Engineer: The target is a methyl-accepting chemotaxis protein from Gammaproteobacteria: MDRPLLLVWQDEFSQQVPIIDEQHRAILATINSLHYFLQQGLEFESLLPTVKLLISYIVFHYKTEEGILNSTEYPELKNYQQLMDNLITEFKVVCEHAKHQKRPEQVLIFLKDWWQAHLSEHKTITPYLHDWSGEYCRVDKLGEREK

The starting nanobody, numbered sequentially, is: EVQLVESGGGLVQPGGSLRLSCAASGRTFRNLPFAWYRQAPGKGRELVAGIFSFGTTFYADSVKGRFTISRDNAKNTLYLQMNSLRPEDTAVYYCVAFEKVNADGEVDPGSADDYWGQGTLVTVSS

Folding the sequences together gives this model.
């Protein structure tokens, strides 16, 4: 399909947590940019900086969620941390295969599948994101890992 | 503890189809990578198909286009749809869950951090 958007924002994507929604929108915007340039026939190698930026931002997004979930005592936090670790490894695998097989569309397939899985994970984590006090703006708490 | 139970094996004619299921139980299964491995009599175990935590799939060349791996995280179940079965597909099929994907893009079934089912036998014979 010759459309510029792979993932159109839907109102049901909102988690009613502004920082999370902003990060989700930024992720989708970047995925759509990759989709556009791949449709234009750009070499995968020229898109690698954008792909690396995207995975770094997705990791940052998970760290934001992890920081909130730690402060609200989400009971499955260790499982959520493992999911982030798997994401990093799996994304590297997908990128190497896409490069060696000359099939860059596999990266978009991964990102689309990840988005659906991530939305599904929000069914269990969003109640604990809503328990955020809302008053704290202490940067030193965001991104801290549970010990 | 993580447990995997395979089902759906049996005797089938060449060209036939079977669907294998793997029921998973445990606290972490919906977030794990899975694979199907098989072992023919007198041979080592070999990868058939894998599916990552986020849905990306891999297939051995010998089954590509004929087999489809899928997962249903709501039911904690892994599936292998096997079409156009051949006598060389005869094997015990194992469901495997892994704690971590290798950084080099391989799933290593010999890892101390993986979990294996007991297997289900598929026989393809006229």
């Amino acid at each position: 399909m010759d459309r510029p958007l792979l993932l159109v924002w839907q109102d049901e994507f909102s988690q009613q947590v502004p920082i999370i929604d902003e990060q989700h929108r930024a992720i989708l915007a970047t995925i759509n940019s990759l989709h556009y340039f791949l449709q234009q026939g750009l070499e995968f190698e020229s898109l690698l900086p954008t792909v690396k930026l995207l995975i770094s931002y997705i990791v940052f997004h998970y760290k934001t969620e992890e920081g909130i979930l730690n402060s609200t005592e989400y009971p499955e936090l260790k499982n959520y941390q493992q999911l982030m670790d798997n994401l990093i490894t799996e994304f590297k695998v997908v990128c190497e295969h896409a490069k060696h097989q000359k099939r860059p569309e596999q990266v978009l397939i991964f990102l689309k599948d990840w988005w659906q899985a991530h939305l599904s994970e929000h069914k269990t984590i969003t109640p604990y994101l809503h328990d955020w006090s809302g008053e704290y703006c202490r940067v030193d708490k965001l991104g801290e890992r549970e010990k | 503890e993580v447990q995997l139970v395979e089902s759906g094996g049996g005797l089938v004619q060449p060209g036939g189809s079977l669907r294998l299921s793997c029921a998973a139980s445990g606290r972490t299964f919906r977030n794990l990578p899975f694979a199907w491995y098989r072992q023919a009599p007198g041979k080592g175990r070999e990868l058939v198909a894998g599916i990552f935590s986020f849905g990306t799939t891999f297939y051995a060349d010998s089954v590509k286009g004929r087999f489809t791996i899928s997962r249903d995280n709501a039911k904690n179940t892994l599936y292998l749809q096997m079409n156009s079965l051949r006598p060389e597909d005869t094997a015990v099929y194992y469901c495997v869950a892994f704690e971590k994907v290798n950084a080099d893009g391989e799933v290593d079934p010999g890892s101390a951090d993986d979990y294996w089912g007991q297997g289900t036998l598929v026989t393809v014979s006229s």

Analyst: Every structure and every effect on binding here is a computational prediction, not a measurement.

Engineer: What does R30→Y do in the binder's CDR1?

Analyst: The starting design has no reliable pose, so R30's partners are unknown. The substitution is predicted to weaken binding. The candidate cannot be placed either, so contacts offer no explanation.

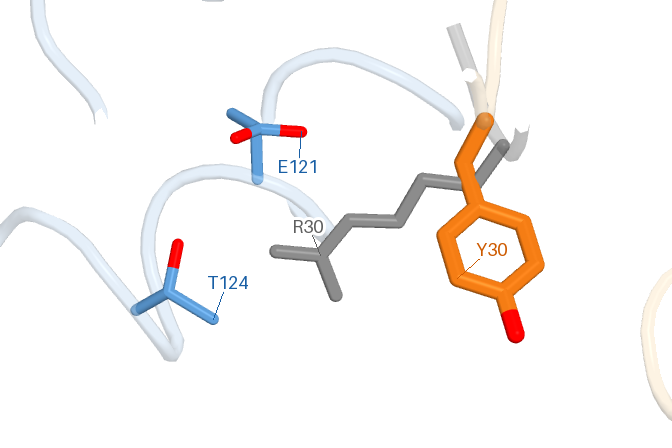
R30→Y near target E121 and T124, with the old side chain gray, the new one orange and target residues blue. Here and below, any dashes link polar atoms that lie close in one sampled model; some don't hold up in repeat predictions, and the text doesn't count them.

Engineer: And K100→Y, in CDR3?

Analyst: K100 likewise has no known partners. Tyrosine is predicted to destabilize the complex, and the pose stays uncertain.

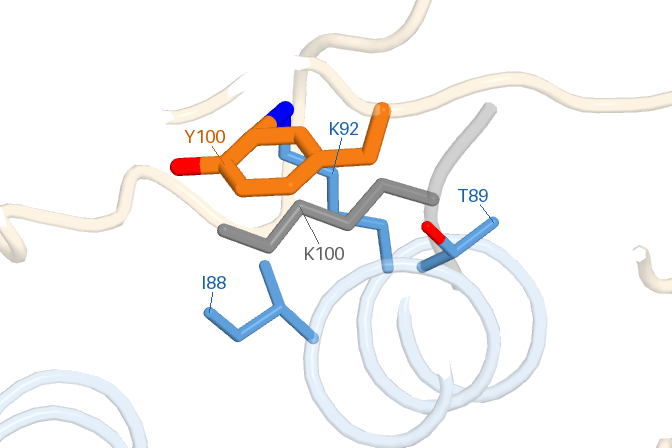
K100→Y near target I88, T89 and K92, with the old binder overlaid on the new pose.

Engineer: What about F54→H, in CDR2?

Analyst: F54's contacts are undefined too. Histidine is predicted to weaken binding, with no dependable geometry to say why.

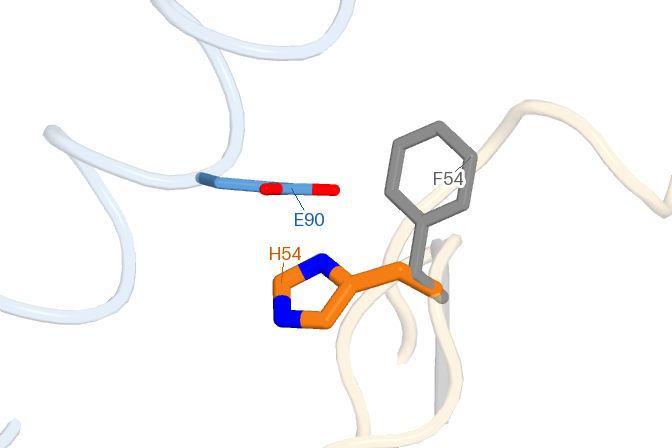
F54→H near target E90, with the old binder overlaid on the new pose.

Engineer: And a small polar residue, F54→S?

Analyst: That is predicted to destabilize the complex, and the binder's placement remains unresolved.

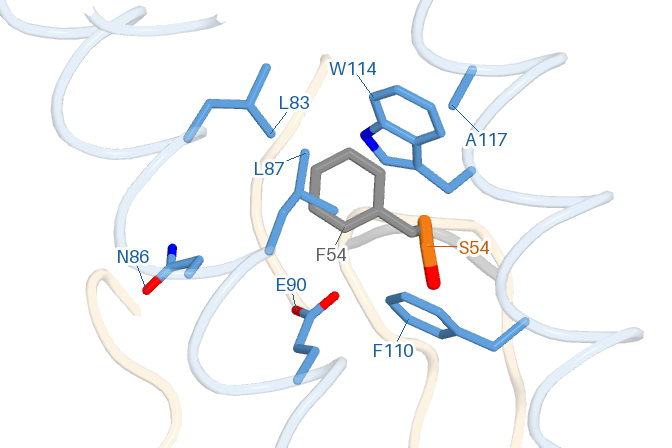
F54→S near target L87, E90 and F110.

Engineer: What if F54→G removes the side chain?

Analyst: The prediction is weaker binding, again without a trustworthy pose. The starting design remains the reference.

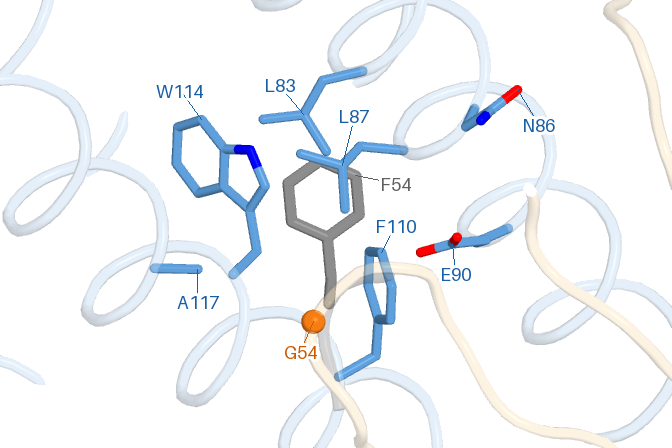
F54→G near target L87, F110 and W114.

Engineer: How does N31→T/S53→V fare, across CDR1 and CDR2?

Analyst: Neither old residue has assignable contacts. The pair is predicted to stabilize the complex and becomes the reference. A pose now emerges on the target's helices. Binder T31 rests against target N79 and L83, with a backbone hydrogen bond to N86. Binder V53 meets target N86 and makes a backbone hydrogen bond to E90. These compact, branched residues may help seat the loops, but neither can be credited alone.

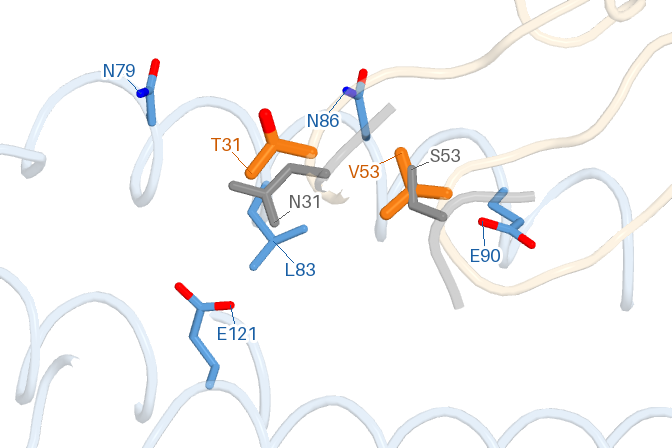
N31→T/S53→V near target N79, L83, N86 and E90.

Engineer: What comes of F58→M, in CDR2?

Analyst: F58 only grazes target H97. Predicted binding is essentially unchanged, so the reference stays. Methionine finds no lasting contact, suggesting a peripheral position.

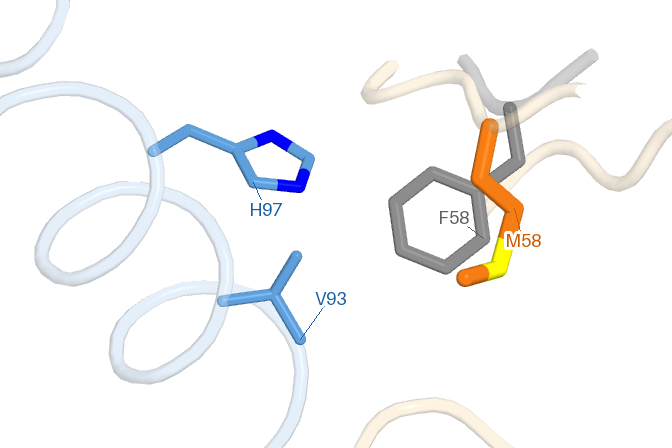
F58→M near target V93 and H97.

Engineer: And F54→G on this reference?

Analyst: Here F54 lies against target L83, L87, E90, F110, W114 and A117, with a backbone hydrogen bond to E90. Glycine is predicted to strengthen binding and is carried forward. It keeps that bond. Binder V53 loses its own bond to E90 but reaches target L83 and L87, while binder T31 gains target Q82. Removing the ring may let valine settle against the leucines. The same substitution was unfavorable in the starting design, so its effect depends on the surrounding sequence.

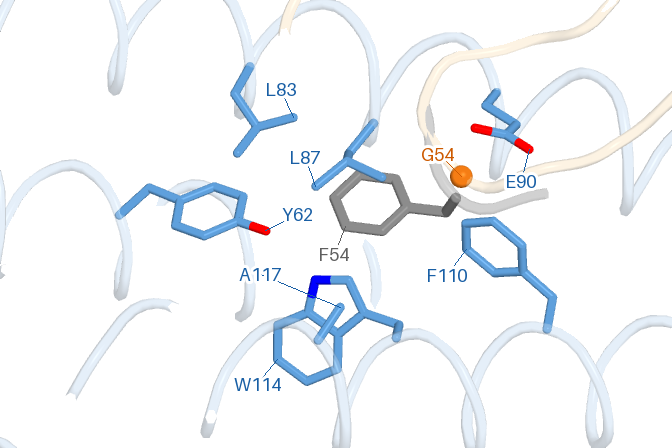
F54→G near target L83, L87, E90 and F110.

Engineer: What does T31→Y/V53→K do?

Analyst: T31 touches target N79, Q82 and L83 and hydrogen-bonds to Q82 and N86, while V53 covers target L83, N86 and L87. The pair is predicted to destabilize the complex severely, leaving no reliable pose. A charge beside the leucines or a bulky ring at 31 could be responsible.

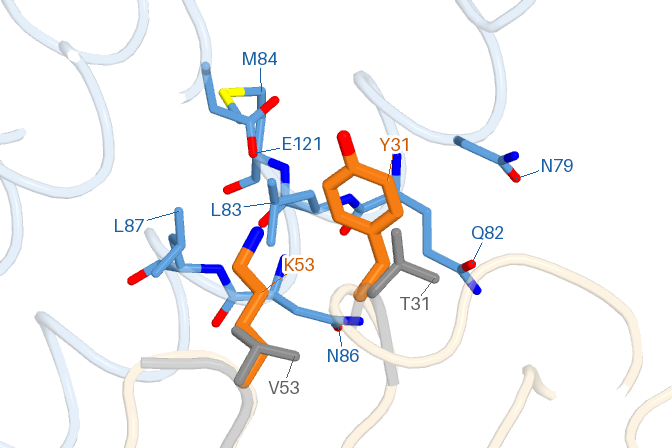
T31→Y/V53→K overlaid on the earlier pose, near target Q82, L83 and L87.

Engineer: And reverting with T31→N alone?

Analyst: Starting from those same threonine contacts, this is predicted to weaken binding. Asparagine keeps similar packing but bonds to target N79's backbone instead of Q82, and binder T28 loses its hydrogen bond to N79. Threonine seems to support this polar network better, and it stays.

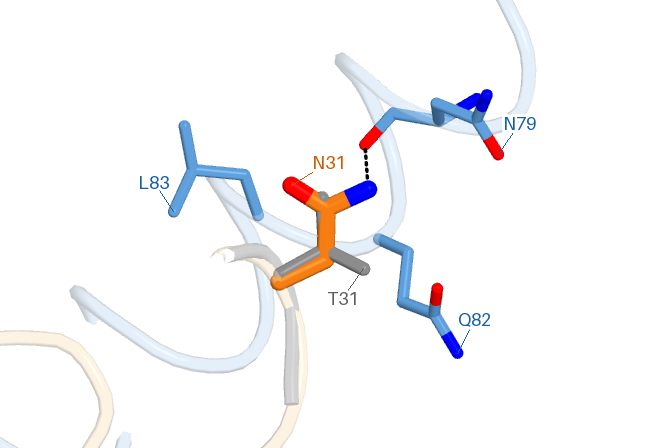
T31→N near target N79, Q82 and L83.

Engineer: How about F52→Y/V53→E, both in CDR2?

Analyst: F52 leans on target E90 and V93, and V53 on the leucines and N86. Binding is predicted to weaken sharply, and the pose becomes uncertain. Burying a carboxylate against leucines would plausibly be costly, though tyrosine's hydroxyl may contribute.

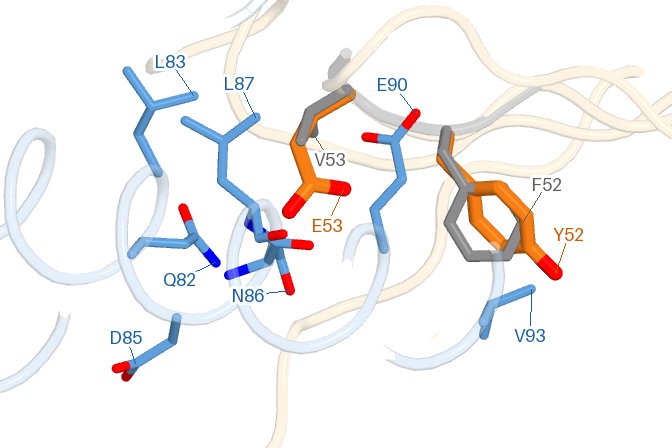
F52→Y/V53→E overlaid on the earlier pose, near target L83, L87, E90 and V93.

Engineer: And F52→N/V53→R, replacing the same contacts?

Analyst: A large destabilization is predicted, with no dependable placement. Both hydrophobic side chains become polar, which probably suits this largely nonpolar patch poorly.

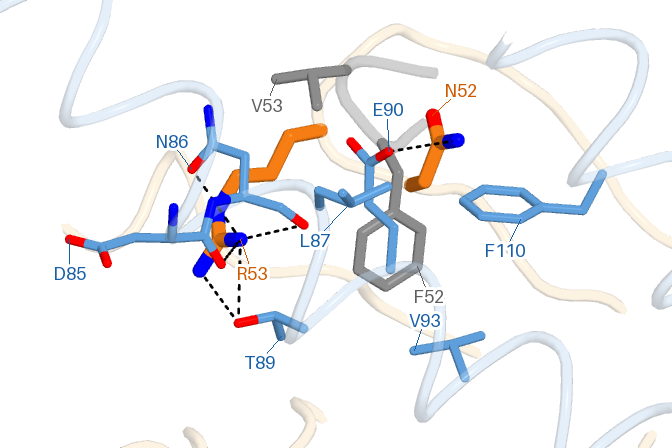
F52→N/V53→R near target N86, L87, E90 and V93.

Engineer: What about V53→I/E99→D, which preserves each residue's character?

Analyst: V53 sits on the leucines and N86, while E99, in CDR3, just brushes target Q82 and N86. This candidate is predicted to weaken binding greatly and cannot be placed reliably. Position 53 may have little spare room, or 99 may need glutamate's reach; the pair cannot distinguish these.

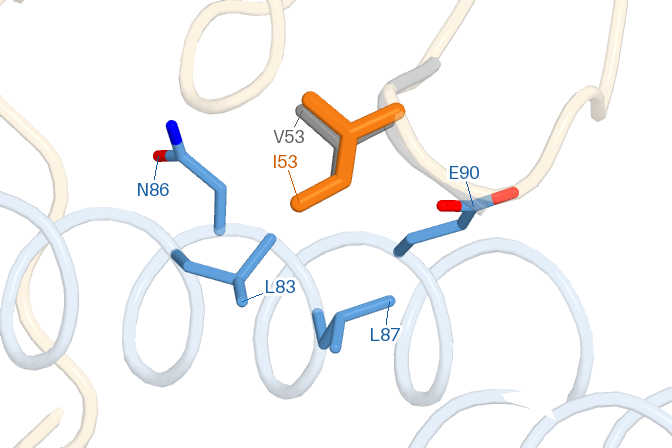
V53→I near target L83, N86, L87 and E90.

Engineer: What happens with G54→V?

Analyst: G54 offers only its backbone hydrogen bond to target E90. Valine is predicted to destabilize the complex markedly, and no clear pose survives. Branching next to the backbone might distort the loop.

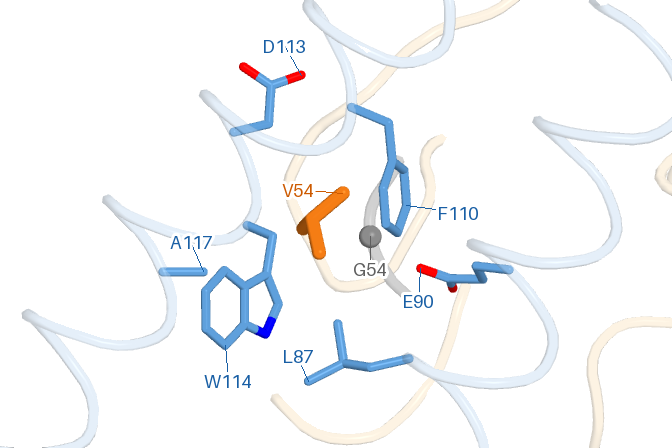
G54→V near target L87, E90, F110 and D113.

Engineer: And G105→F, in CDR3?

Analyst: G105 skims target V93. Phenylalanine is predicted to stabilize the complex and joins the reference. It makes no persistent target contact, so the contacts leave this gain unexplained.

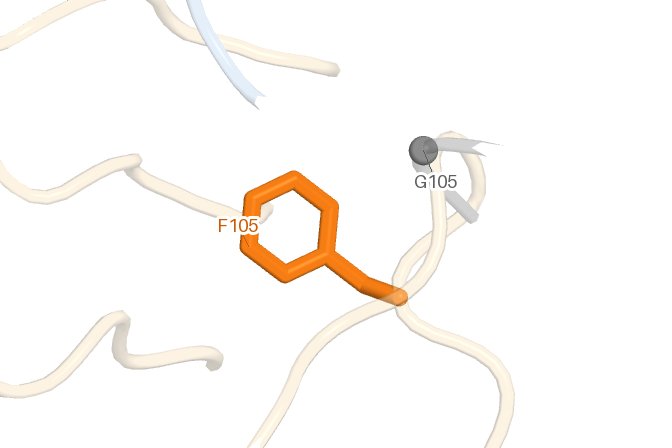
G105→F with the old binder overlaid on the new pose and no target residue close enough to draw.

Engineer: What does G54→K do?

Analyst: Glycine again has just the backbone bond to target E90. Lysine is predicted to strengthen binding, making this the reference. It retains the bond and lies along target L87, E90, F110 and D113. Binder V53 regains its backbone bond to E90, and binder E99 and V101 gain backbone bonds to target N86. Meanwhile binder T31 loses its N79 contact and its bonds to Q82 and N86. Lysine's unbranched chain probably fits where valine's does not, covering nonpolar surface while bringing its charge near acidic residues, although no salt bridge is evident.

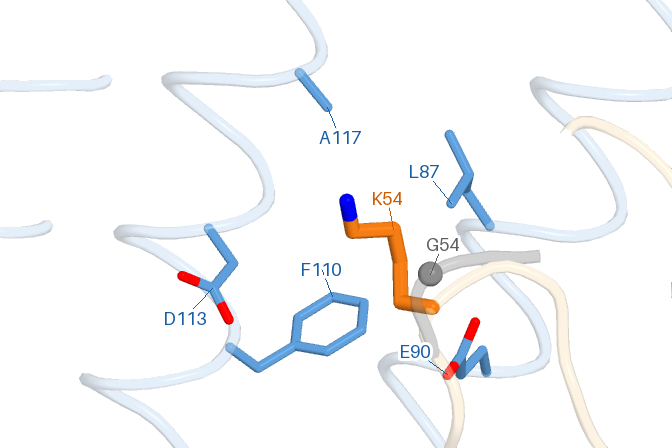
G54→K near target L87, E90, F110 and D113.

Engineer: How does F52→L/K54→F compare?

Analyst: F52 touches target E90 and V93, and K54 has the contacts just described. Much weaker binding is predicted. Leucine keeps E90 but loses V93, while phenylalanine meets target N86, L87, E90, F110, W114 and A117. CDR1 recovers some contacts, but binder V53 loses target L87, and binder E99 loses its bonds to Q82 and N86. The ring may displace its neighbors, though the change at 52 could matter as much.

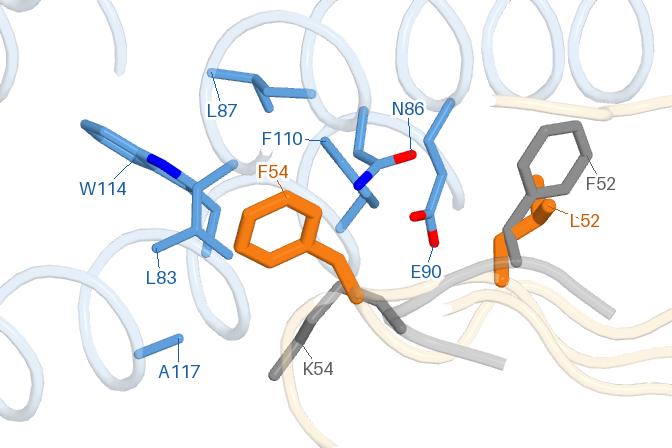
F52→L/K54→F near target L87, E90, F110 and W114.

Engineer: And T31→K/P33→H, in CDR1?

Analyst: T31 now rests on target L83, and P33 on target N86. The pair is predicted to destabilize the complex heavily, with no credible pose. Larger residues may crowd the helix, or the loop may need proline's rigidity.

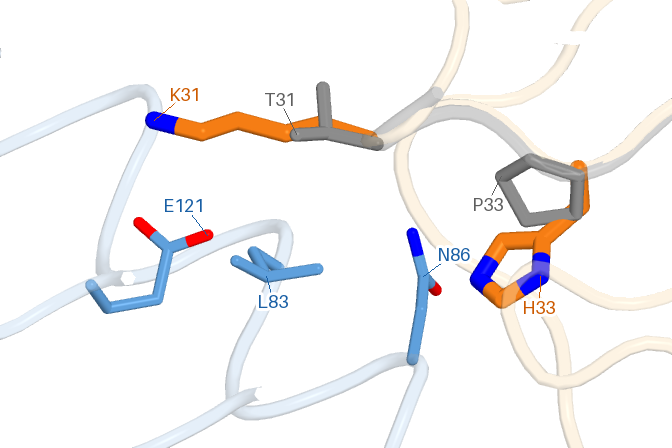
T31→K/P33→H overlaid on the earlier pose, near target L83, N86 and E121.

Engineer: Which candidate comes out best overall?

Analyst: The one carrying N31→T/S53→V/F54→K/G105→F, predicted to bind far more strongly than the start, with a confidently modelled interface: EVQLVESGGGLVQPGGSLRLSCAASGRTFRTLPFAWYRQAPGKGRELVAGIFVKGTTFYADSVKGRFTISRDNAKNTLYLQMNSLRPEDTAVYYCVAFEKVNADFEVDPGSADDYWGQGTLVTVSS

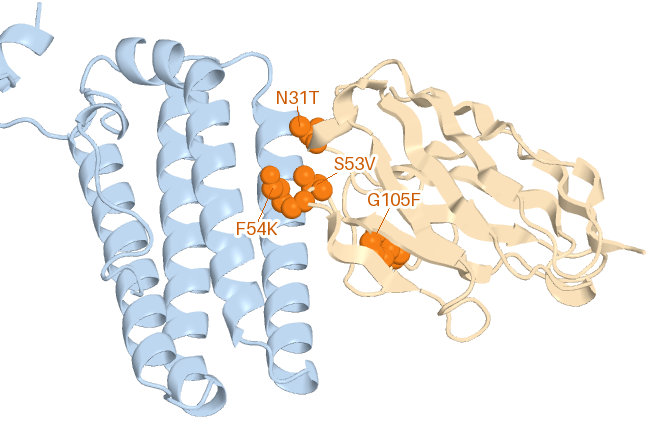
The whole final complex, with the target pale blue, the binder pale orange and side chains that differ from the start as orange spheres.

Engineer: What does this target want from a binder?

Analyst: The predictions favor a CDR2 that surrounds target E90 with backbone hydrogen bonds from positions 53 to 56, plus T56's hydroxyl. They favor phenylalanine at 52 against target V93, compact nonpolar valine at 53 against L83 and L87, and long, flexible lysine at 54 toward F110 and D113.

In CDR1, small T31 and P33 meet target L83 and N86, R27 hydrogen-bonds to target Q82, and R30 forms a salt bridge with target E121. In CDR3, E99 bonds to target Q82 and joins V101 in backbone bonds to target N86. Phenylalanine at 105 is favored for unclear reasons.

The predictions argue against valine at 54 and asparagine at 31. They also discourage charge or extra bulk at 53, large residues at 31 and 33, and replacing F52, though those warnings rest on paired substitutions.